Minibinder variants against a Bacillales MBL fold metallo-hydrolase

The target is a hydrolase from Bacillales with a metallo-beta-lactamase (MBL) fold. Its binding site consists mostly of loops, bordered by helices that carry several basic side chains.

Target sequence: MSSLKVKCFTLGQLKTNCFVITDKINNNCVVIDPGEDPEPVLRYIKDKTVDYILLTHSHHDHIAGLNEIRKMTGGLVAIHHEEAQWLLEPNLNLSYQSKNPIVCNWPDIVLYGGEVIKWNNHLIKSIHTPGHSPGGTCYLIEQYLFSGDTLMEGVIGITYGVPYGNREKLKQSIRNKLFTLEDGIKVMPGHGNLTSIGMEKRYNLLPNVKSFSRD

Starting binder, 93 residues: MERLRNQQKDDLQNLIADNPFNPDDTKLILELFDDLWDLLASPKFFEGFSSLRDRMSKMIERVKDNPQLLIVVKDFKDELEDAYITKERRAKE

A model of the two together, with the target as the first chain:
Amino acid sequence: MSSLKVKCFTLGQLKTNCFVITDKINNNCVVIDPGEDPEPVLRYIKDKTVDYILLTHSHHDHIAGLNEIRKMTGGLVAIHHEEAQWLLEPNLNLSYQSKNPIVCNWPDIVLYGGEVIKWNNHLIKSIHTPGHSPGGTCYLIEQYLFSGDTLMEGVIGITYGVPYGNREKLKQSIRNKLFTLEDGIKVMPGHGNLTSIGMEKRYNLLPNVKSFSRD
Amino acid sequence: MERLRNQQKDDLQNLIADNPFNPDDTKLILELFDDLWDLLASPKFFEGFSSLRDRMSKMIERVKDNPQLLIVVKDFKDELEDAYITKERRAKE
């Protein structure tokens, strides 16, 4: 039986999933992608120690609550190095046209992909999965994969119209780094319903193997 | 998947608005986007596949000297062809 509890908060008008991972033994937690209007998350974590705030990428709907949660909790912020500067730049995090452009501070931890973050008696693995954004990162802990906007139920992340989006790179990330994981791994996506690696290998519009051939 | 489709369309329209593309080309590309998503959700996917793919191939030839639009239409066709592989496998299982 896992000592982890994972709770999902669907935040803001874009319905972006924020996850809180709690170690039931000591009540410490990790926050994934603190989005817009984070009050429900703040109420849930006010009696917990937040050790890390892990960002899958820097698009505005995944970081909109970062400043508030970081200030209230002191959690260490991690993001991939290709998007660290984007936290400070509304044109890059895509908040430039909003009523309140988002400017965050520099992260505490800059990732390159492949790191193992030690958290209590657990290991959190970072997996660099570029394509939706250049610094897109999935976080794997036990049977839970926090995939952001890389892999979602039935689809993959958007790329056309997104600055620095690259569909071929995204497909390579998914096929080479995610579809190689155990089928029972639960996918905790940035948007939409929870799924699993096994379900997506069979039913995602992105096929697991083989390019299209002539019919 | 209505919300994901709307998000992708908004992003595509922003790309179009931010660049001096030929308006006749961008109109056709937006029509292909809508037709792609309509077909992906359709129970008649296989009946419409070849016609839509042929339209995308013609659009690729039409915009081949515009690298940004070429990438978009190639990605539409690749997504359509990826969906075909998955849907065909499921139909045989």
């Amino acid at each position: 039986m896992s000592s982890l509890k994972v709770k999902c908060f669907t935040l803001g008008q874009l319905k972006t999933n924020c996850f809180v991972i709690t170690d039931k033994i000591n009540n410490n937690c990790v926050v994934i992608d603190p989005g817009e209007d984070p009050e429900p998350v703040l109420r849930y974590i006010k009696d917990k120690t937040v050790d890390y705030i892990l960002l899958t990428h820097s698009h505005h709907d995944h970081i909109a609550g970062l400043n508030e949660i970081r200030k209230m909790t002191g959690g260490l912020v991690a993001i991939h190095h290709e998007e660290a500067q984007w936290l400070l730049e509304p044109n890059l995090n895509l908040s430039y046209q909003s009523k309140n452009p988002i400017v965050c501070n520099w992260p505490d931890i800059v990732l390159y992909g492949g790191e193992v973050i030690k958290w209590n008696n657990h290991l959190i693995k970072s997996i660099h999965t570029p394509g939706h954004s250049p610094g897109g990162t999935c976080y794997l802990i036990e049977q839970y994969l926090f995939s952001g906007d890389t892999l979602m139920e039935g689809v993959i992340g958007i790329t056309y119209g997104v600055p620095y989006g690259n569909r071929e790179k995204l497909k390579q990330s998914i096929r080479n780094k995610l579809f190689t994981l155990e089928d029972g791994i639960k996918v905790m996506p940035g948007h939409g319903n929870l799924t699993s690696i096994g379900m997506e290998k069979r039913y995602n519009l992105l096929p697991n193997v083989k390019s299209f051939s002539r019919d | 998947m209505e919300r994901l489709r709307n998000q992708q369309k908004d992003d595509l329209q922003n790309l179009i608005a931010d660049n001096p593309f030929n308006p006749d080309d961008t109109k056709l590309i937006l029509e292909l986007f809508d037709d792609l998503w309509d077909l992906l959700a359709s129970p008649k996917f296989f009946e419409g596949f070849s016609s839509l793919r042929d339209r995308m191939s013609k659009m690729i030839e039409r915009v081949k000297d515009n690298p940004q639009l070429l990438i978009v239409v190639k990605d539409f066709k690749d997504e359509l062809e990826d969906a075909y592989i998955t849907k065909e496998r499921r139909a045989k299982e």

All structures and binding effects described here are computed, not measured. Each mutant is built on the running best, initially the starting binder, and compared with it. Substitutions are always in the binder.

Ile71Lys changes a helix 4 residue with no steady target contact. If the binder is given this substitution, it is predicted to bind much worse, and the mutant is dropped. No reliable bound structure emerges, so contacts cannot explain the result.

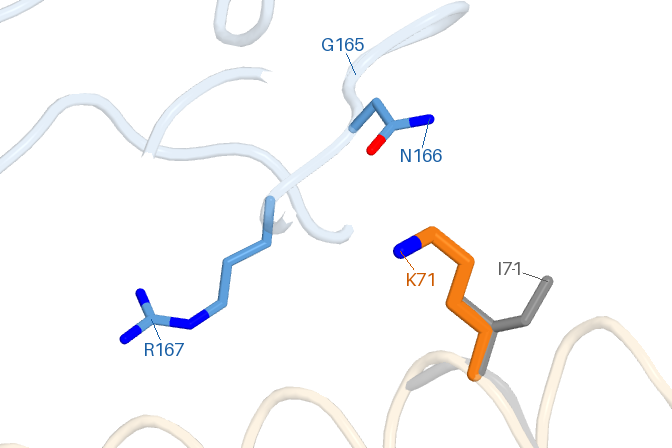
Ile71Lys overlaid on the earlier pose near target Gly165, Asn166 and Arg167, with the old side chain gray, the new one orange and the target residues blue. Throughout, dashed lines are the polar contacts of just the one model drawn; the description keeps to bonds found in a majority of the models.

Asp78Tyr/Tyr84Leu replaces an aspartate that forms salt bridges with target Arg167 and Lys171, and a tyrosine resting against target Phe212. For this binder, the pair greatly hinders predicted binding and is discarded. The mutant cannot be placed on the target with confidence. Lost charge pairing is a plausible cause, but neither substitution is tested alone.

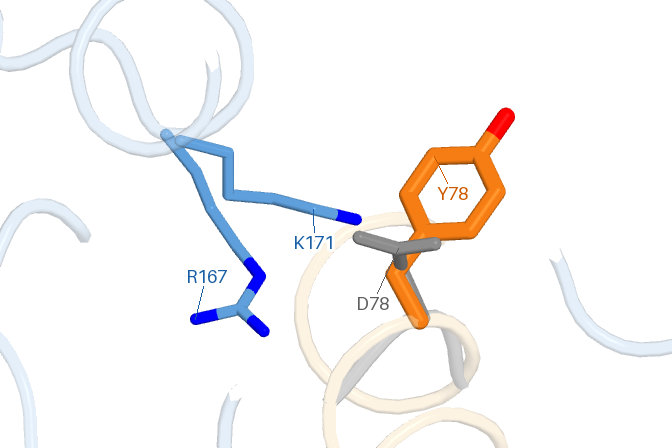
Asp78Tyr overlaid on the earlier pose, with target Arg167 and Lys171.

Arg90Leu alters the end of helix 4, where the arginine lies against target Tyr203. Incorporating it is expected to boost affinity greatly, and the mutant becomes the running best. Leucine keeps the tyrosine contact. It probably suits the aromatic ring while removing a positive charge near target Arg202.

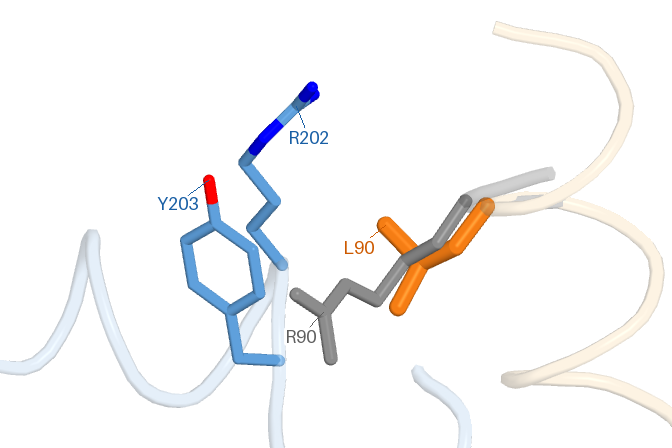
Arg90Leu beside target Arg202 and Tyr203.

Asp11Thr/Ile85Glu changes a helix 1 residue touching target Gly161 and a helix 4 residue touching target Pro207 and Phe212. Given both, the binder is predicted to bind about as before, so neither is kept. Thr11 adds contact with target Val162, while Glu85 stays on Pro207 and trades Phe212 for a hydrogen bond to target Ser211. These effects may be small or may cancel.

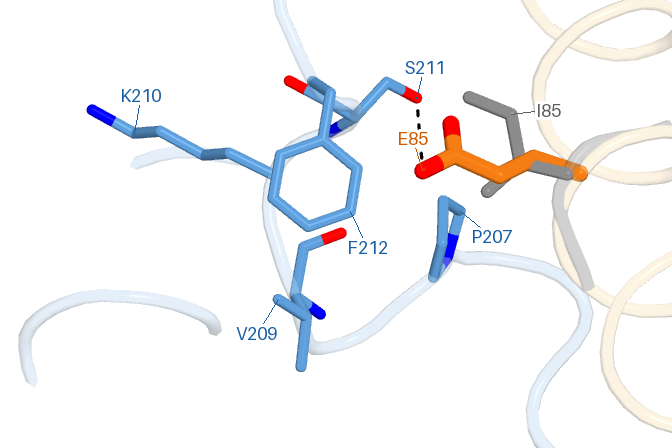
Ile85Glu with target Pro207, Ser211 and Phe212.

Leu4Ile/Asp11Ile lies in helix 1, where Leu4 meets target Val155 and Ile158, and Asp11 meets target Gly161. The pair helps modelled binding and is carried forward. Ile4 contacts target Met152, Val155 and His191, and Ile11 covers target Ile158, Gly161 and Val162. Fuller nonpolar packing against these loops is the likely reason, though the credit cannot be divided.

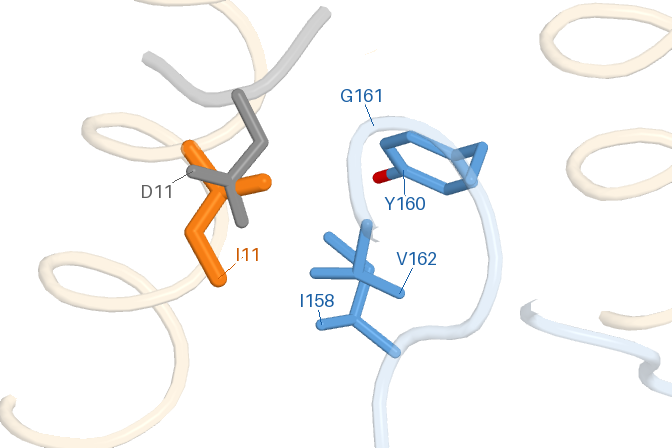
Asp11Ile among target Ile158, Tyr160, Gly161 and Val162.

Asp18Ser/Asp75Tyr removes two carboxylates. Asp18 hydrogen-bonds to target Tyr96 and Gln97, while Asp75 hydrogen-bonds to target Thr159 and touches Tyr160 and Arg167. Incorporating both sharply reduces predicted affinity, and the running best stands. Ser18 has no lasting contact, Tyr75 loses the Thr159 bond, and binder Asp78 loses its salt bridge to target Lys171. A bulky neutral ring may fit poorly beside this basic patch.

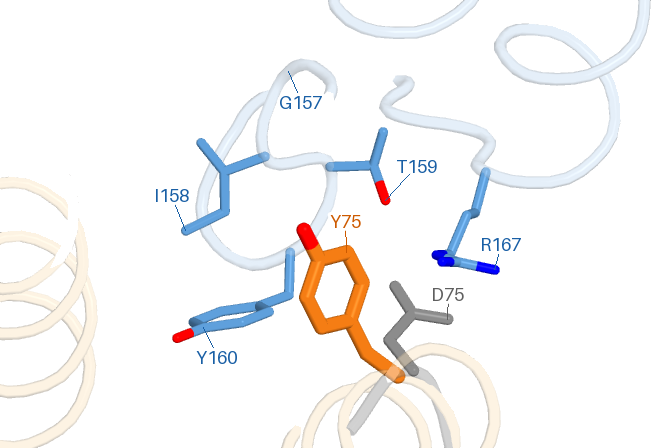
Asp75Tyr with target Thr159, Tyr160 and Arg167.

Gln8Leu/Phe33Pro changes a glutamine against target Ile158 and a helix 2 phenylalanine that only grazes target Tyr160. With these substitutions, the binder is expected to bind far worse, and they are set aside. Leu8 touches Ile158 and Tyr160, but Pro33 makes no steady contact, and binder Ile4 and Gln7 lose packing. Proline may distort helix 2 and shift the neighboring helix.

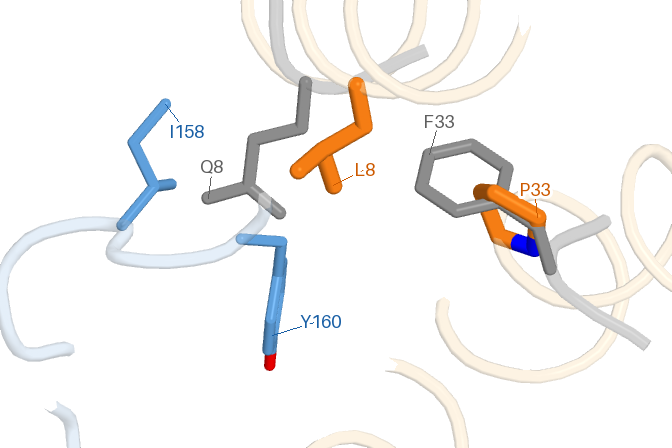
Gln8Leu/Phe33Pro near target Ile158 and Tyr160, with the old binder overlaid on the new pose.

Ile85Val shortens a side chain that rests on target Pro207. For this binder, it is computed to be roughly binding-neutral and is not adopted. Valine still reaches the proline, suggesting that the extra methyl group adds little.

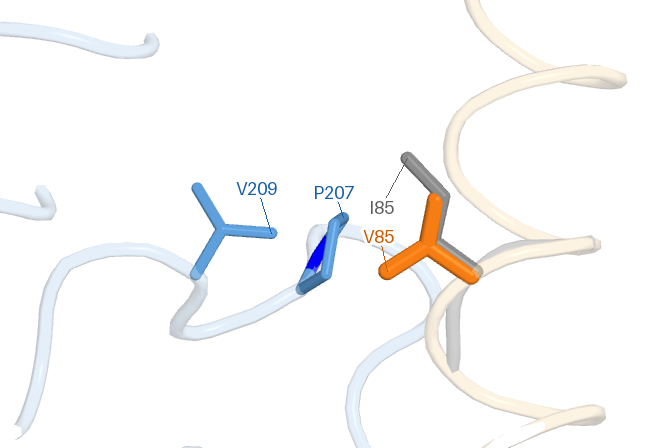
Ile85Val beside target Pro207 and Val209.

Ala83Tyr enlarges a helix 4 residue that touches target Leu205 and shares a backbone-to-backbone hydrogen bond with it. Incorporating the tyrosine is predicted to reduce affinity, so alanine stays. Tyr83 still touches Leu205 and new packing appears elsewhere, but the hydrogen bond is gone. The ring probably holds the two backbones apart.

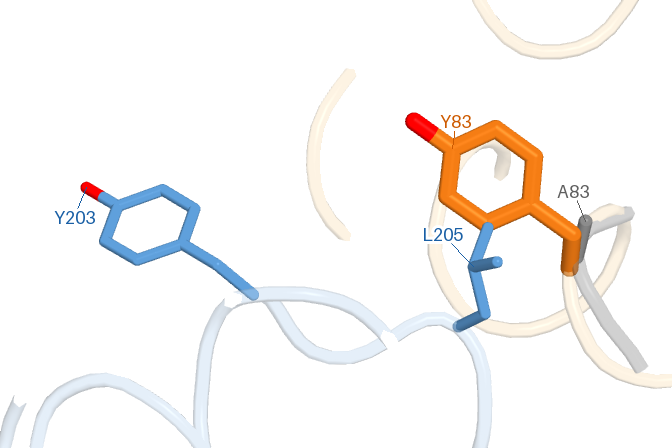
Ala83Tyr with target Tyr203 and Leu205.

Thr86His, a turn further along, replaces a residue hydrogen-bonded to the backbone of target Asn204. If given this histidine, the binder is predicted to bind much worse, and the mutant is rejected. His86 keeps that bond and contacts target Tyr203 and Leu205, yet binder Ala83 loses its backbone bond to Leu205. Added bulk seems to prevent a close approach.

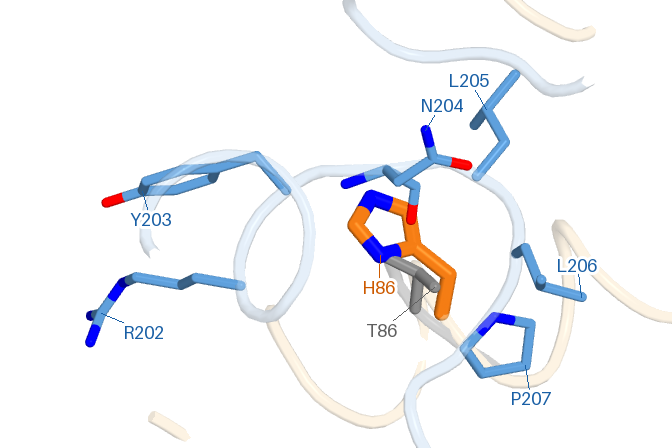
Thr86His with target Tyr203, Asn204 and Leu205.

Asn14Asp/Thr86Ile alters an asparagine hydrogen-bonded to target Gln97 and the threonine bonded to target Asn204. The pair strongly hinders modelled binding and is dropped. Asp14 loses steady contact. Ile86 lies against target Leu205, Leu206 and Pro207, but the Asn204 bond and binder Ala83's backbone bond both disappear. The extra packing apparently cannot replace the lost polar contacts.

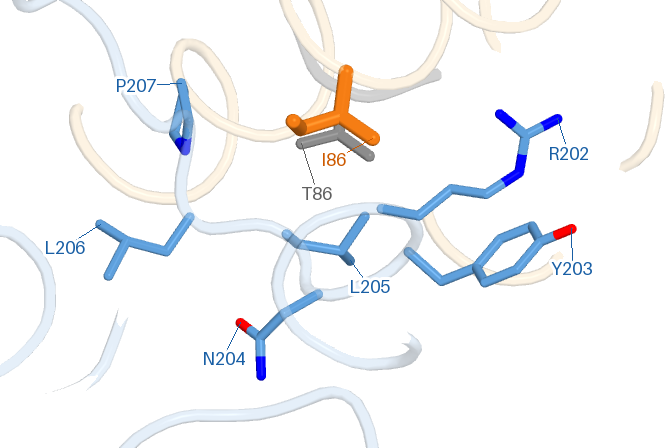
Thr86Ile with target Asn204, Leu205, Leu206 and Pro207.

Thr86Met/Arg89Tyr changes residues that hydrogen-bond to the target backbone at Asn204 and Arg202, respectively. Incorporating both is expected to reduce affinity severely, and neither is kept. There is no dependable model of the complex. Crowding at position 86 would agree with the preceding mutants, but the loss of Arg89 may also matter.

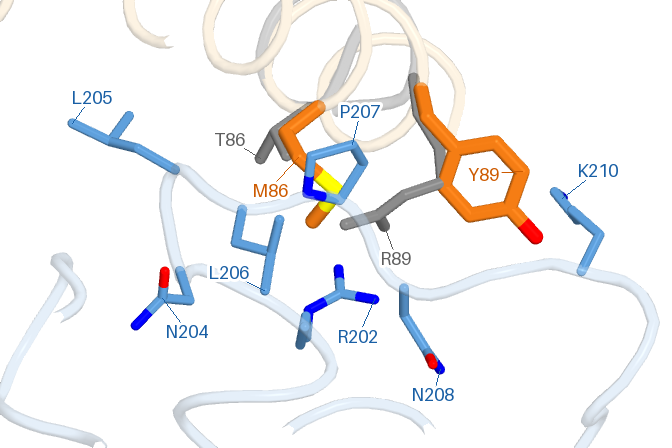
Thr86Met/Arg89Tyr overlaid on the earlier pose, with target Arg202, Asn204 and Leu205.

Ile85Glu, now alone, puts a charge where isoleucine meets target Pro207. With it, the binder is predicted to bind about the same, and the running best is unchanged. Glutamate preserves the proline contact, probably through the nonpolar part of its side chain.

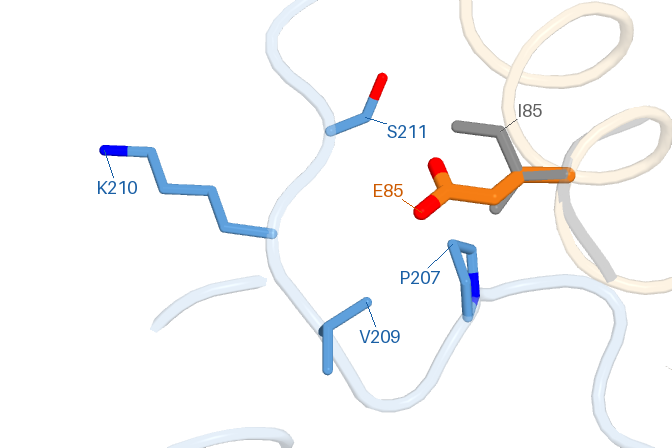
Ile85Glu near target Pro207, Val209, Lys210 and Ser211.

Asp10His replaces a helix 1 residue that just brushes target Leu14. For this binder, it helps predicted binding and joins the running best. His10 settles against Leu14, binder Arg3 and Ile4 reach target Gly192, and binder Gln8 hydrogen-bonds to the backbone of target Ile156. The ring likely offers the leucine a better surface than a short carboxylate does.

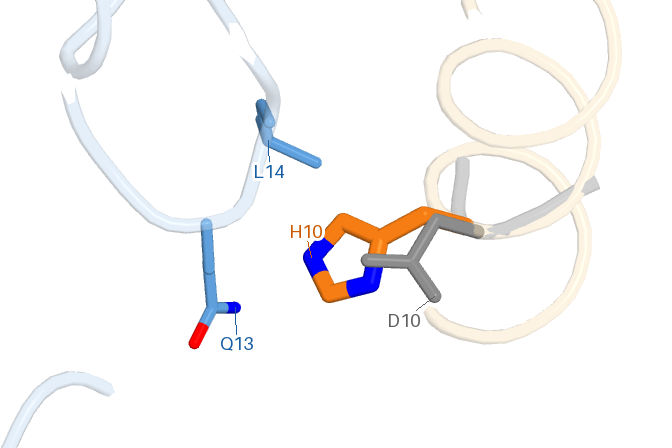
Asp10His beside target Gln13 and Leu14.

Ile11Leu/Ala83Phe changes the isoleucine on target Ile158, Gly161 and Val162, and the alanine bonded to the backbone of target Leu205. Incorporating the pair reduces computed affinity, so it is discarded. Leu11 loses Gly161, and Phe83 touches Leu205 without the hydrogen bond. The resemblance to Ala83Tyr points to bulk at position 83, although Leu11 may contribute.

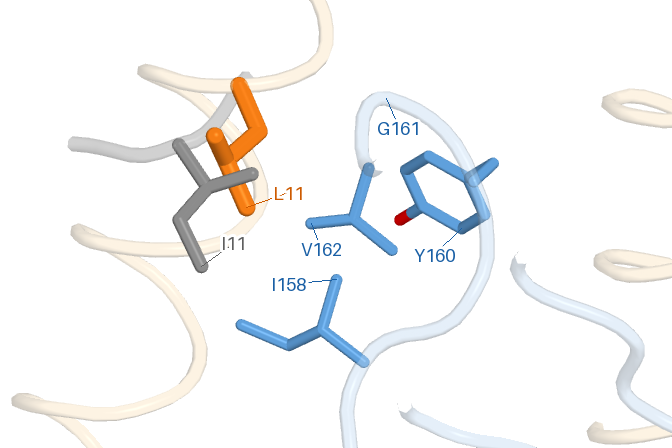
Ile11Leu among target Ile158, Tyr160, Gly161 and Val162.

Arg3Val/Ile71Lys replaces an arginine against target Lys15 and Gly192, and an isoleucine with no stable target contact. Given both, the binder is predicted to bind better, and this mutant becomes the running best. Val3 keeps the same neighbors and may relieve charge repulsion with Lys15. Lys71 hydrogen-bonds to the target backbone at Thr159 and Gly165 and lies along Tyr160. Since Ile71Lys alone fares badly in the starting binder, its effect seems to depend on Val3 or on the substitutions adopted in between.

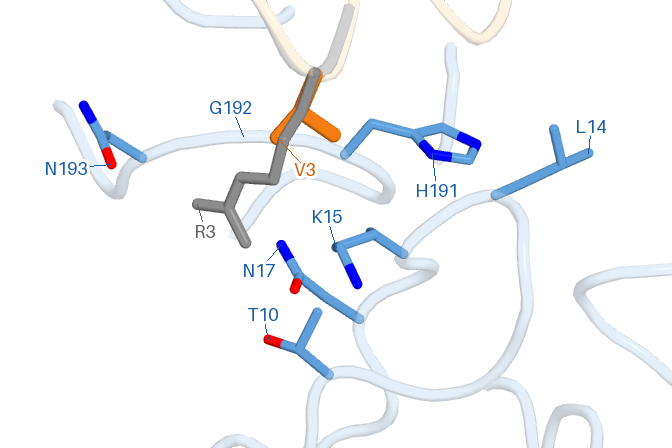
Arg3Val with target Leu14, Lys15, His191 and Gly192.

Leu40Tyr changes a helix 2 residue in contact with target Leu205. It is essentially binding-neutral in the prediction and is not retained. Tyr40 keeps that contact, so the position appears to have room for a ring without profiting from it.

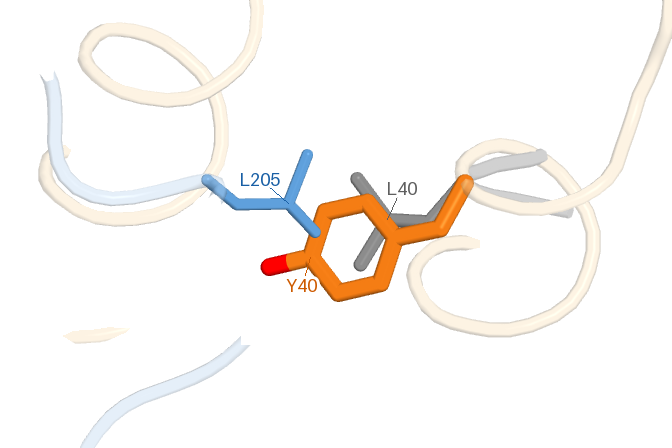
Leu40Tyr beside target Leu205.

Asp18Ala removes the carboxylate that hydrogen-bonds to target Tyr96 and Gln97. Incorporating it is not expected to alter affinity appreciably, and aspartate stays. Ala18 makes no steady contact, so those bonds seem dispensable, perhaps because water substitutes for them. This also makes Asp75Tyr the likelier cause of the loss with Asp18Ser/Asp75Tyr.

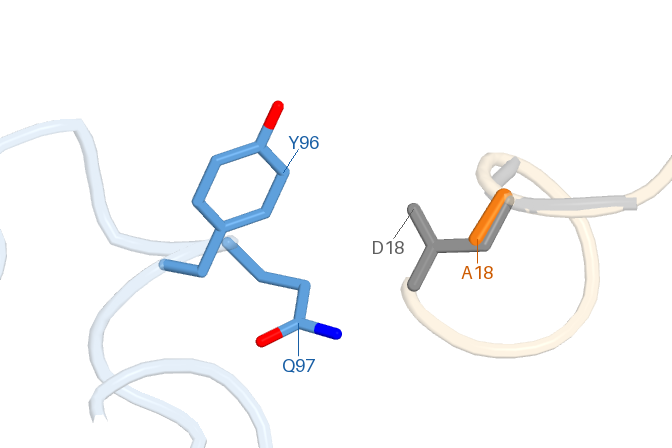
Asp18Ala with target Tyr96 and Gln97.

The best design overall carries Arg3Val/Leu4Ile/Asp10His/Asp11Ile/Ile71Lys/Arg90Leu. It is predicted to bind far better than the starting binder, and its interface is modelled with confidence.

Final sequence: MEVIRNQQKHILQNLIADNPFNPDDTKLILELFDDLWDLLASPKFFEGFSSLRDRMSKMIERVKDNPQLLKVVKDFKDELEDAYITKERLAKE

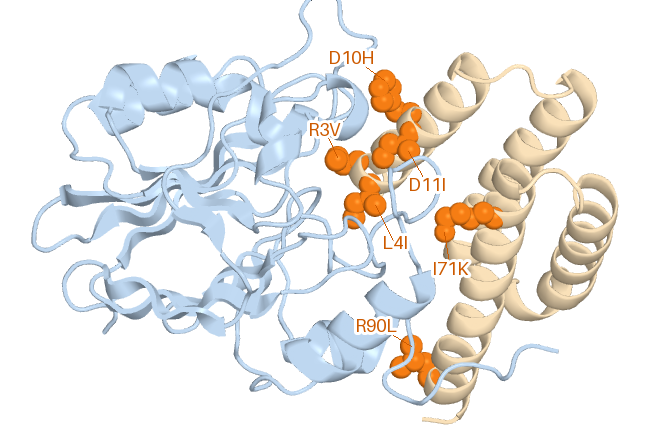
The whole final complex, with the target pale blue, the binder pale orange and the side chains that differ from the start as orange spheres.

The predictions favor a binder that holds this target mainly through helices 1 and 4. On helix 1, they favor uncharged side chains that pack well: Ile4 on target Met152, Val155 and His191, His10 on target Leu14, and Ile11 on target Ile158, Gly161 and Val162. Val3 beside target Lys15 is supported only in combination with binder Lys71, which reaches the target backbone from helix 4.

Further along helix 4, the models favor aspartates at binder positions 75, 78 and 82 facing the patch around target Arg167 and Lys171, though the case for Asp82 rests on contacts alone. They also favor small Ala83 and Thr86, which allow hydrogen bonds to the target backbone at Leu205 and Asn204, and nonpolar Leu90 on target Tyr203. Binder positions 18, 40 and 85 tolerate the single substitutions tried. The predictions argue against larger side chains at 83 and 86 and, less certainly because the evidence comes from paired substitutions, against tyrosine at 75 or 78 and proline within helix 2.